The site on this target, a TnsA endonuclease N-terminal domain-containing protein, poses a problem of mixed chemistry. Aromatic and aliphatic side chains from helices and strands form a broad, oily surface, with lysines, an aspartate and backbone polar groups among them. A binder has to cover the hydrophobic parts without leaving polar groups buried and unpaired.

The target sequence is: MKVKDKISQYRYKDINFAHDSEREFAKILDFYDIKWQYEPKTFPVEWSREGNLIVSFTPDFYLPDYGLFIELTTLNQKLVTKKNKKLKLLKELHPEINIKLFYKKDFQSLLFSKQINR

We start from an 87-residue helical minibinder: DKAKKAYIKAFAKEFFNLIKKAKPNNGFALLYFAIGLPELKSNEDFNKEDFKIFFEEFIKLFKEFGLDTSQLEKIYKKFIKEIFGEQ

Co-folded model of the target and the binder:
């Protein structure tokens, strides 16, 4: 019998984040007093030939002071490719939307490289 | 010493190159800086003076790239106060 698992929730400010990296991102934004909204809007990006919605895209964050949507990117290669396709579709349909992929791995790779060379 | 100062300045340039590679607007550049500071502290043994050297080089690069630096100082001051306890 499985006890219903203690919900391993990445909870912060009454939001259950999908990943701990998103929760940590929100905490950093709060530390620097940068306003943010978590997953505030879902964009339809692909429809079937019959006109039924088949793909939508919900950016992870919106930063209202900058009019900027942020999508956090992980190491999973299939998810990165799928996100890039969705992002391309979104930009074709809504070129006015300001959205960027944030690659936390780029910082981690830089910092890790400097640690090794110490 | 002079070697450490040169290392810190070179590191600031590489940090800025990550930002530049992302082809940022001002908000995205500020975000990269804000998130990068805790990562830098976690991975480098920089004292307060080392961060000052880093920040001065970084703000120069930001200006040369044509980005607004007014929010950089706010982010930096808050970070330094949290880490080293000064206003």
């Amino acid at each position: 019998m499985k006890v219903k698992d203690k919900i391993s929730q990445y909870r912060y400010k009454d939001i259950n984040f999908a990943h701990d990296s998103e929760r940590e991102f929100a905490k950093i934004l709060d530390f620097y007093d940068i306003k943010w909204q978590y997953e505030p809007k879902t964009f339809p990006v692909e429809w079937s030939r019959e006109g039924n919605l088949i793909v939508s895209f919900t950016p992870d964050f919106y930063l209202p002071d900058y009019g900027l949507f942020i999508e956090l990117t992980t190491l999973n290669q299939k998810l990165v490719t799928k996100k890039n396709k969705k992002l391309k579709l979104l930009k074709e349909l809504h070129p006015e939307i300001n959205i960027k992929l944030f690659y936390k791995k780029d910082f981690q790779s830089l910092l890790f490289s400097k640690q090794i060379n110490r | 010493d002079k070697a450490k100062k040169a290392y810190i300045k070179a590191f600031a340039k590489e940090f800025f190159n990550l930002i530049k590679k992302a082809k940022p607007n001002n908000g995205f550049a500020l975000l990269y800086f804000a998130i990068g500071l805790p990562e830098l502290k976690s991975n480098e043994d920089f004292n307060k003076e080392d961060f000052k050297i880093f920040f001065e080089e970084f703000i120069k690069l930001f200006k040369e790239f044509g980005l607004d630096t007014s929010q950089l100082e706010k982010i930096y001051k808050k970070f330094i106060k949290e880490i080293f306890g000064e206003q």

All structures and verdicts on interface quality here are computed, and no experiment supports them. Each mutant is made from the best binder so far, the incumbent, and compared with it.

We begin with E39D, in the binder's second helix, where the glutamate lies against target K104 and forms a salt bridge with it. By the score, the mutant is level with the incumbent, so E39 stays. The aspartate only grazes target S109, the binder shifts, and its first helix loses contacts with target D106, F107 and L111. The contacts do not explain why this costs so little.

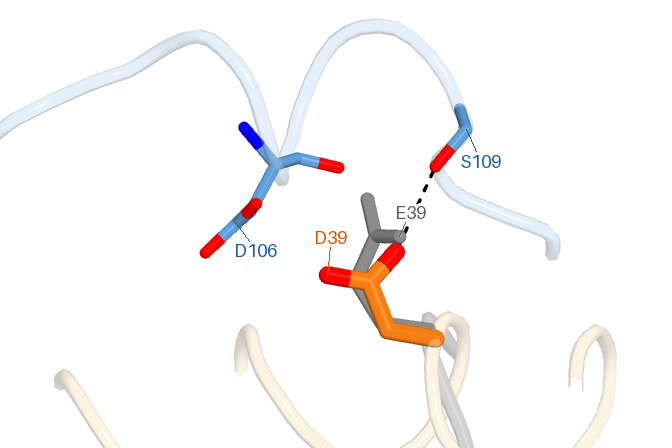
E39D near target D106 and S109, with the old binder laid onto the new pose, the old side chain gray, the new one orange and target residues blue. Here and below, any dashes link polar atoms that lie close in one sampled model; the text counts only contacts that most of the models share.

Y7L replaces a first-helix tyrosine that just brushes target K114. The result is essentially a tie, and the tyrosine is kept. The mutant cannot be placed reliably on the target, so there are no new contacts to interpret.

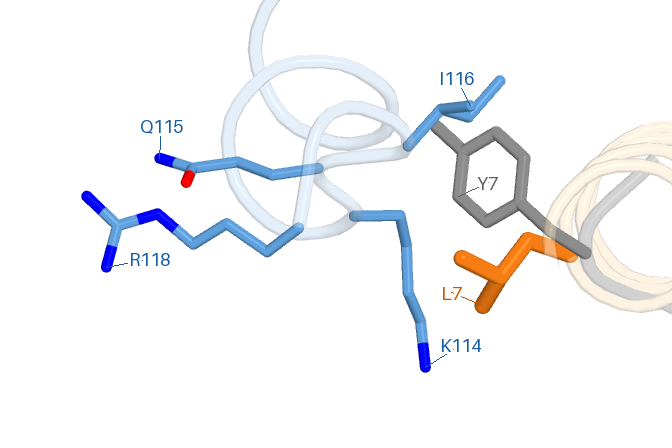
Y7L, with target K114, Q115, I116 and R118.

Further along that helix, F15N changes a ring that rests on target F107. This mutant is inferior by the score. Its pose is uncertain, but a small polar amide is presumably a poor substitute for a phenyl ring against an aromatic partner.

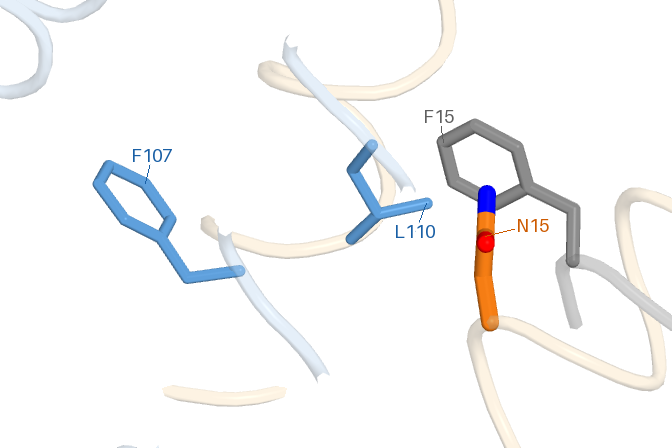
F15N beside target F107 and L110.

I35F alters a second-helix isoleucine seated among target F25, I28 and F102. The mutant is superior by the score and becomes the incumbent. The phenylalanine keeps those partners and also reaches target L29, which suggests that the hollow had room to spare. Elsewhere, binder L31 gains target F102, binder E39 meets target F107, and binder E44 forms a salt bridge with target R118.

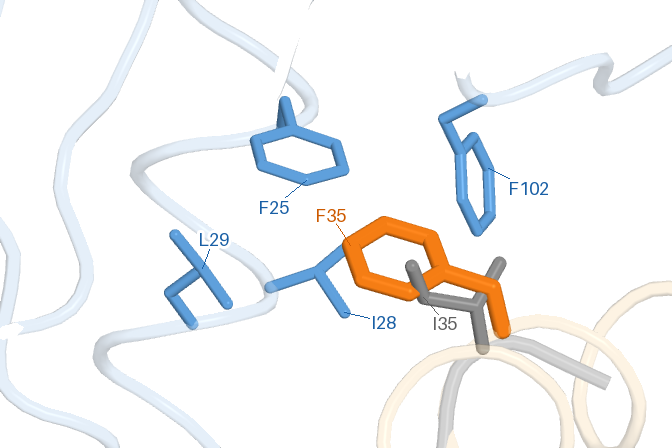
I35F among target F25, I28, L29 and F102.

Near the start of the same helix, F28L changes a ring that contacts target L68, I70, K100 and F102. By the score it is far superior, and it is carried forward with I35F. The leucine retains only target K100, so the local contacts do not explain the gain. The smaller residue may let the first helix settle differently: binder F11 picks up target F112, and binder F15 and L18 reach target L111, although some contacts go, including that of binder L40 with target L111.

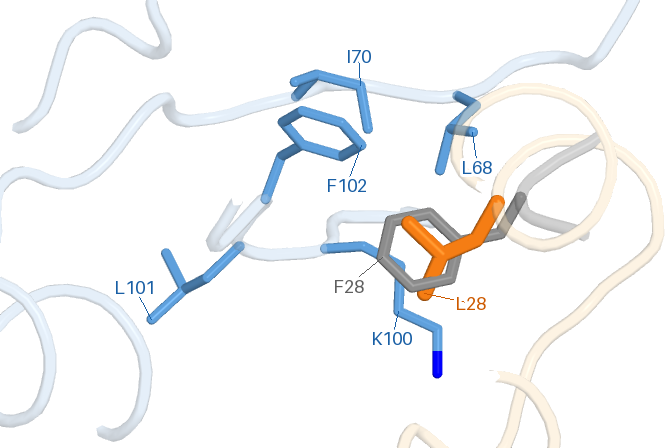
F28L, with target L68, I70, K100, L101 and F102.

P38E replaces a second-helix proline that makes only glancing contact with target Y32. The score hardly distinguishes it from the incumbent, and P38 remains. The glutamate lies against target I28 and Y32 and hydrogen bonds to the latter, while binder L18 gains target Y103. These additions may be offset by contacts the first helix loses with target L110, L111 and F112.

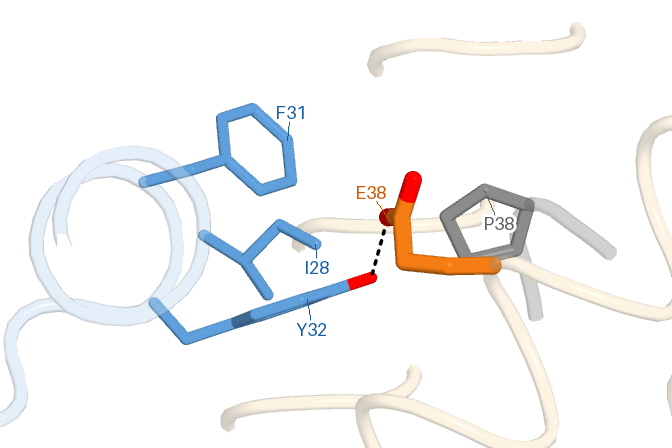
P38E beside target I28, F31 and Y32.

F35M revisits the binder ring now lodged against target F25, I28, L29 and F102. Methionine proves inferior by the score. Like the original isoleucine, it touches target F25, I28 and F102 but misses L29. Taken together, the three residues suggest that this pocket is best filled by a broad ring.

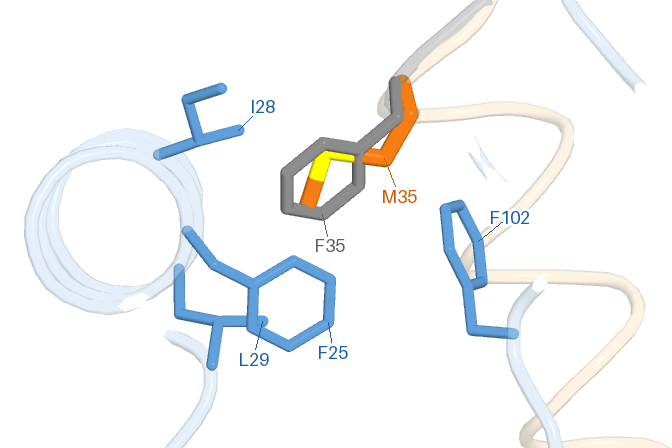
F35M among target F25, I28, L29 and F102.

K23T falls in the loop between the binder's first two helices, where the lysine makes a backbone hydrogen bond to target K100. This one is far inferior by the score. Threonine holds no lasting contact with the target, and binder F11, F15 and L18 lose the contacts they acquired with F28L. A side chain can matter even when the bond comes from the backbone: the β-branched threonine probably favors a different loop shape, disturbing the adjoining helix.

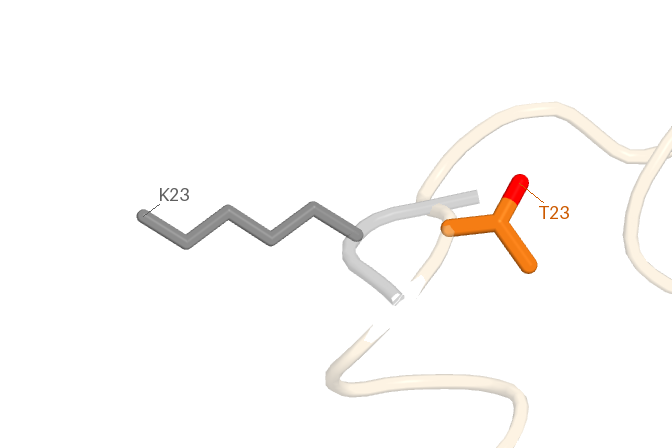
K23T, with no target residue near enough to be drawn.

L31I swaps isomers at a second-helix position surrounded by target F25, L63, I70 and F102. By the score, the mutant is inferior. Isoleucine keeps the same neighbors, but binder F11 and L40 both lose target F112, while binder E39 gains target L111. Moving the branch closer to the backbone may change how the helix sits, with effects some distance away.

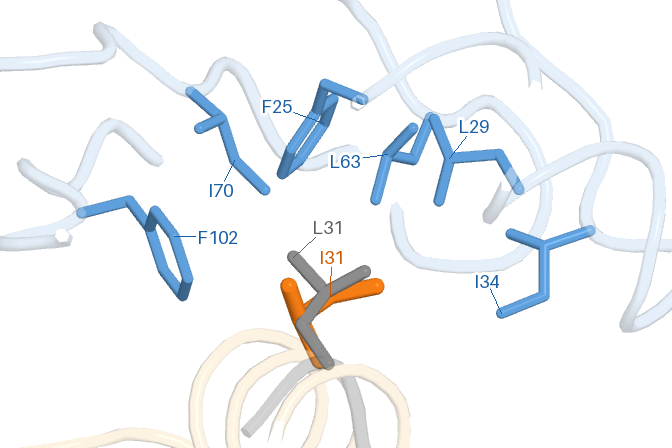
L31I, with target F25, L29, I34, L63, I70 and F102.

L31K puts a lysine in place of that same leucine, amid target F25, L63, I70 and F102. It is inferior by the score, and by a wide margin. No dependable pose emerges, but the likely cause is the cost of stripping water from a charged amine and placing it among nonpolar side chains.

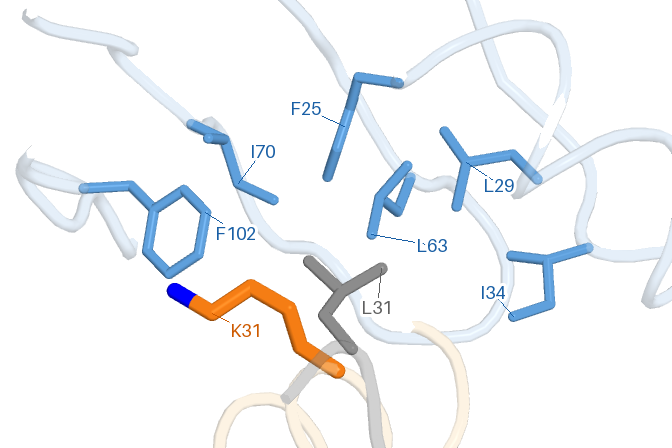
L31K, with target F25, L29, I34, L63, I70 and F102.

In the binder's fourth helix, I75L changes an isoleucine that leans on target Y32. The mutant comes out inferior by the score. Leucine still touches that tyrosine, yet binder F11 and L40 again lose target F112. A small change of shape may be transmitted across the interface, though the local contacts do not show how.

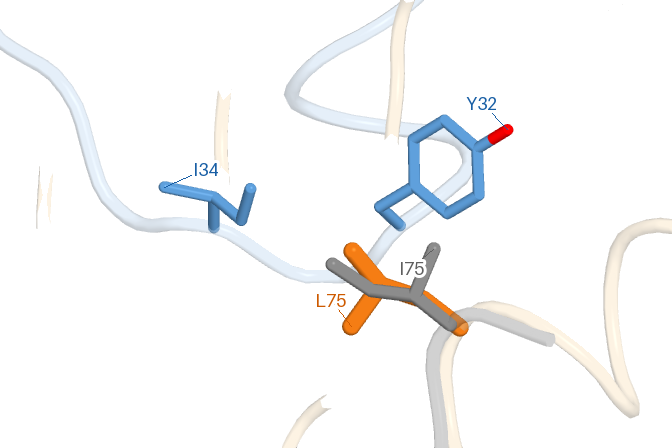
I75L next to target Y32 and I34.

G36K adds a side chain to a second-helix glycine that scarcely reaches target F107. By the score this is inferior to the incumbent. The lysine finds no stable partner on the target, and the binder moves. Binder Y32 and F35 gain target D106 and F107 respectively, but binder F11 loses target L111 and F112, and binder F15 loses target F107. There is probably too little room here for a long, charged residue.

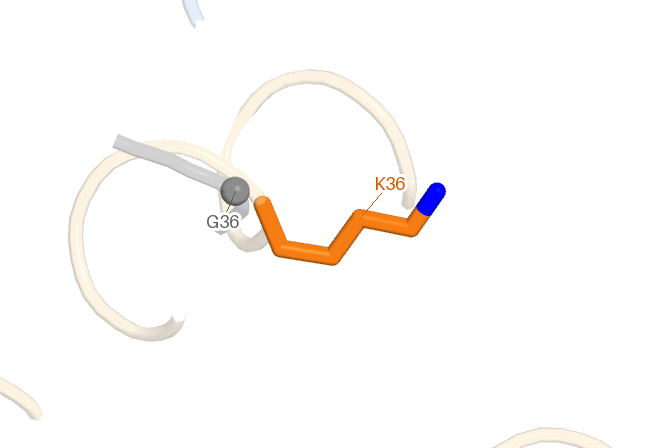
G36K, with the old binder laid onto the new pose and no target residue close enough to be drawn.

E14K reverses a charge on the first helix. The glutamate formed a salt bridge with target K114 in the starting design, but has no persistent target contact in the incumbent. The mutant is superior by the score, making E14K+F28L+I35F the incumbent. The lysine lies along target L111 and hydrogen bonds to its backbone, apparently putting both its hydrocarbon stem and its amine to use. That seems to outweigh a lost hydrogen bond between binder E39 and target Q108.

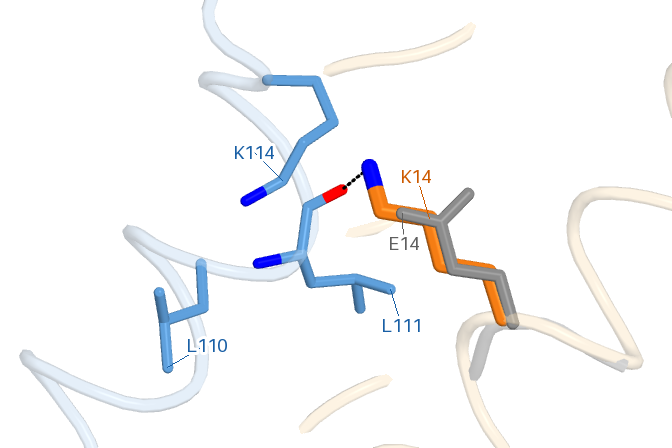
E14K beside target L110, L111 and K114.

One turn along, L18R changes a leucine nestled against target F107, L110 and L111. Arginine is inferior by the score. It merely skims target D106, forming no salt bridge. The binder's second helix gains some contacts, but binder F11 loses target L111 and F112, and binder K14 loses its hydrogen bond. The charged group probably cannot replace leucine on this oily helical face.

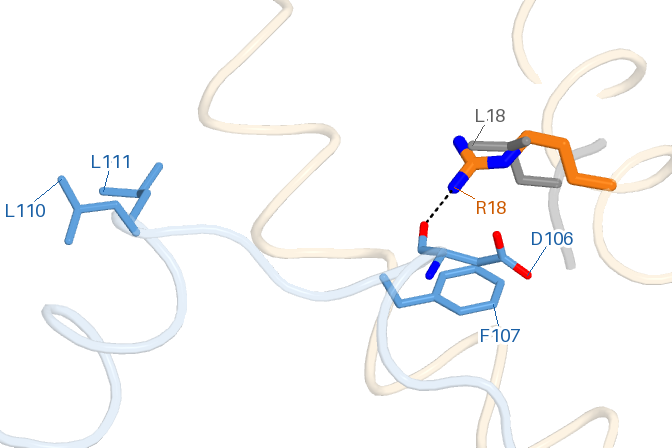
L18R, with target D106, F107, L110 and L111.

K78G concerns a fourth-helix lysine that rests on target F31, hydrogen bonds to its backbone and forms a salt bridge with target D33. By the score, the glycine mutant is far inferior. Its placement on the target is too uncertain to read. Glycine has no side chain to supply those interactions and may also loosen the helix, and this mutation cannot separate the two effects.

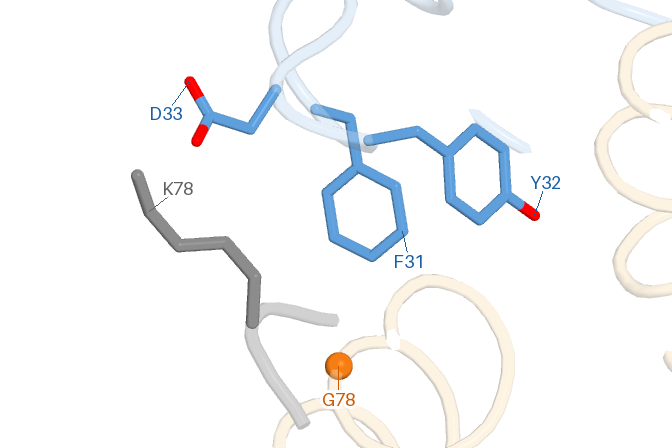
K78G near target F31, Y32 and D33.

F15L returns to the first-helix phenylalanine, which now touches both target F107 and L111. The mutant is inferior by the score. Leucine keeps only target F107, the pose shifts, and binder F11 and K14 lose target F112 and L111 respectively. Binder A22 gains a backbone hydrogen bond to target K100 and binder F35 reaches target F107, evidently without making up the difference. Since asparagine also fell short here, the position seems to need the ring's size and shape as well as its hydrophobicity.

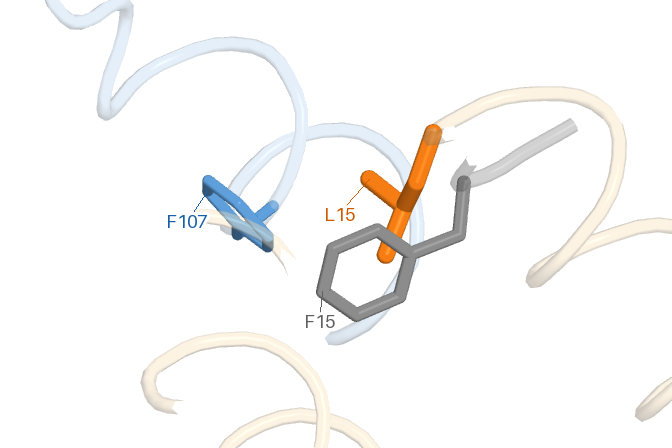
F15L beside target F107, with the old binder laid onto the new pose.

The best design of the run is E14K+F28L+I35F, which is far superior to the start by the score and has a confidently predicted interface. Its sequence is: DKAKKAYIKAFAKKFFNLIKKAKPNNGLALLYFAFGLPELKSNEDFNKEDFKIFFEEFIKLFKEFGLDTSQLEKIYKKFIKEIFGEQ

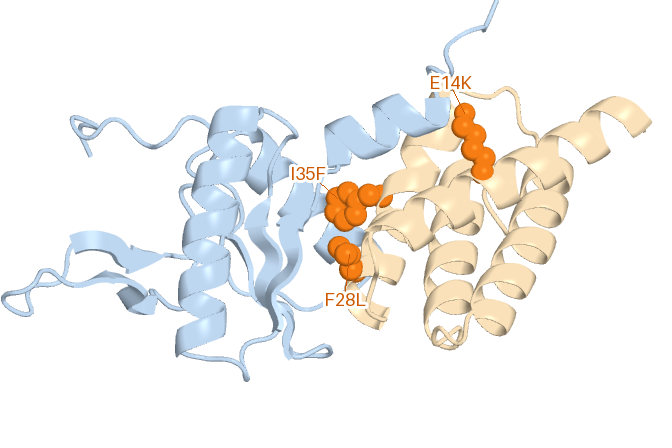
The whole final complex, with the target pale blue, the binder pale orange and the side chains that differ from the start as orange spheres.

Against this target, the predictions favor a closely fitted hydrophobic center on the binder's second helix. That means leucine at 31, against target F25, L63, I70 and F102, and phenylalanine at 35, large enough to reach target L29. At binder position 28, leucine is much preferred to phenylalanine even though it touches less. On the first helix, the predictions favor a ring at 15 and leucine at 18, which together with binder F11 cover target F107, L110, L111 and F112.

Around that center, the favored polar residues are binder K14, bonded to the backbone of target L111; binder K23, whose backbone holds the loop to target K100; and binder K78, which engages target F31 and D33. Isoleucine is preferred to leucine at binder position 75, against target Y32. The predictions argue against a positive charge at binder positions 18 and 31, a long charged side chain at 36, threonine at 23 and glycine at 78. They also counsel care with conservative swaps, which can keep their local partners while contacts elsewhere, especially with target F112, slip away.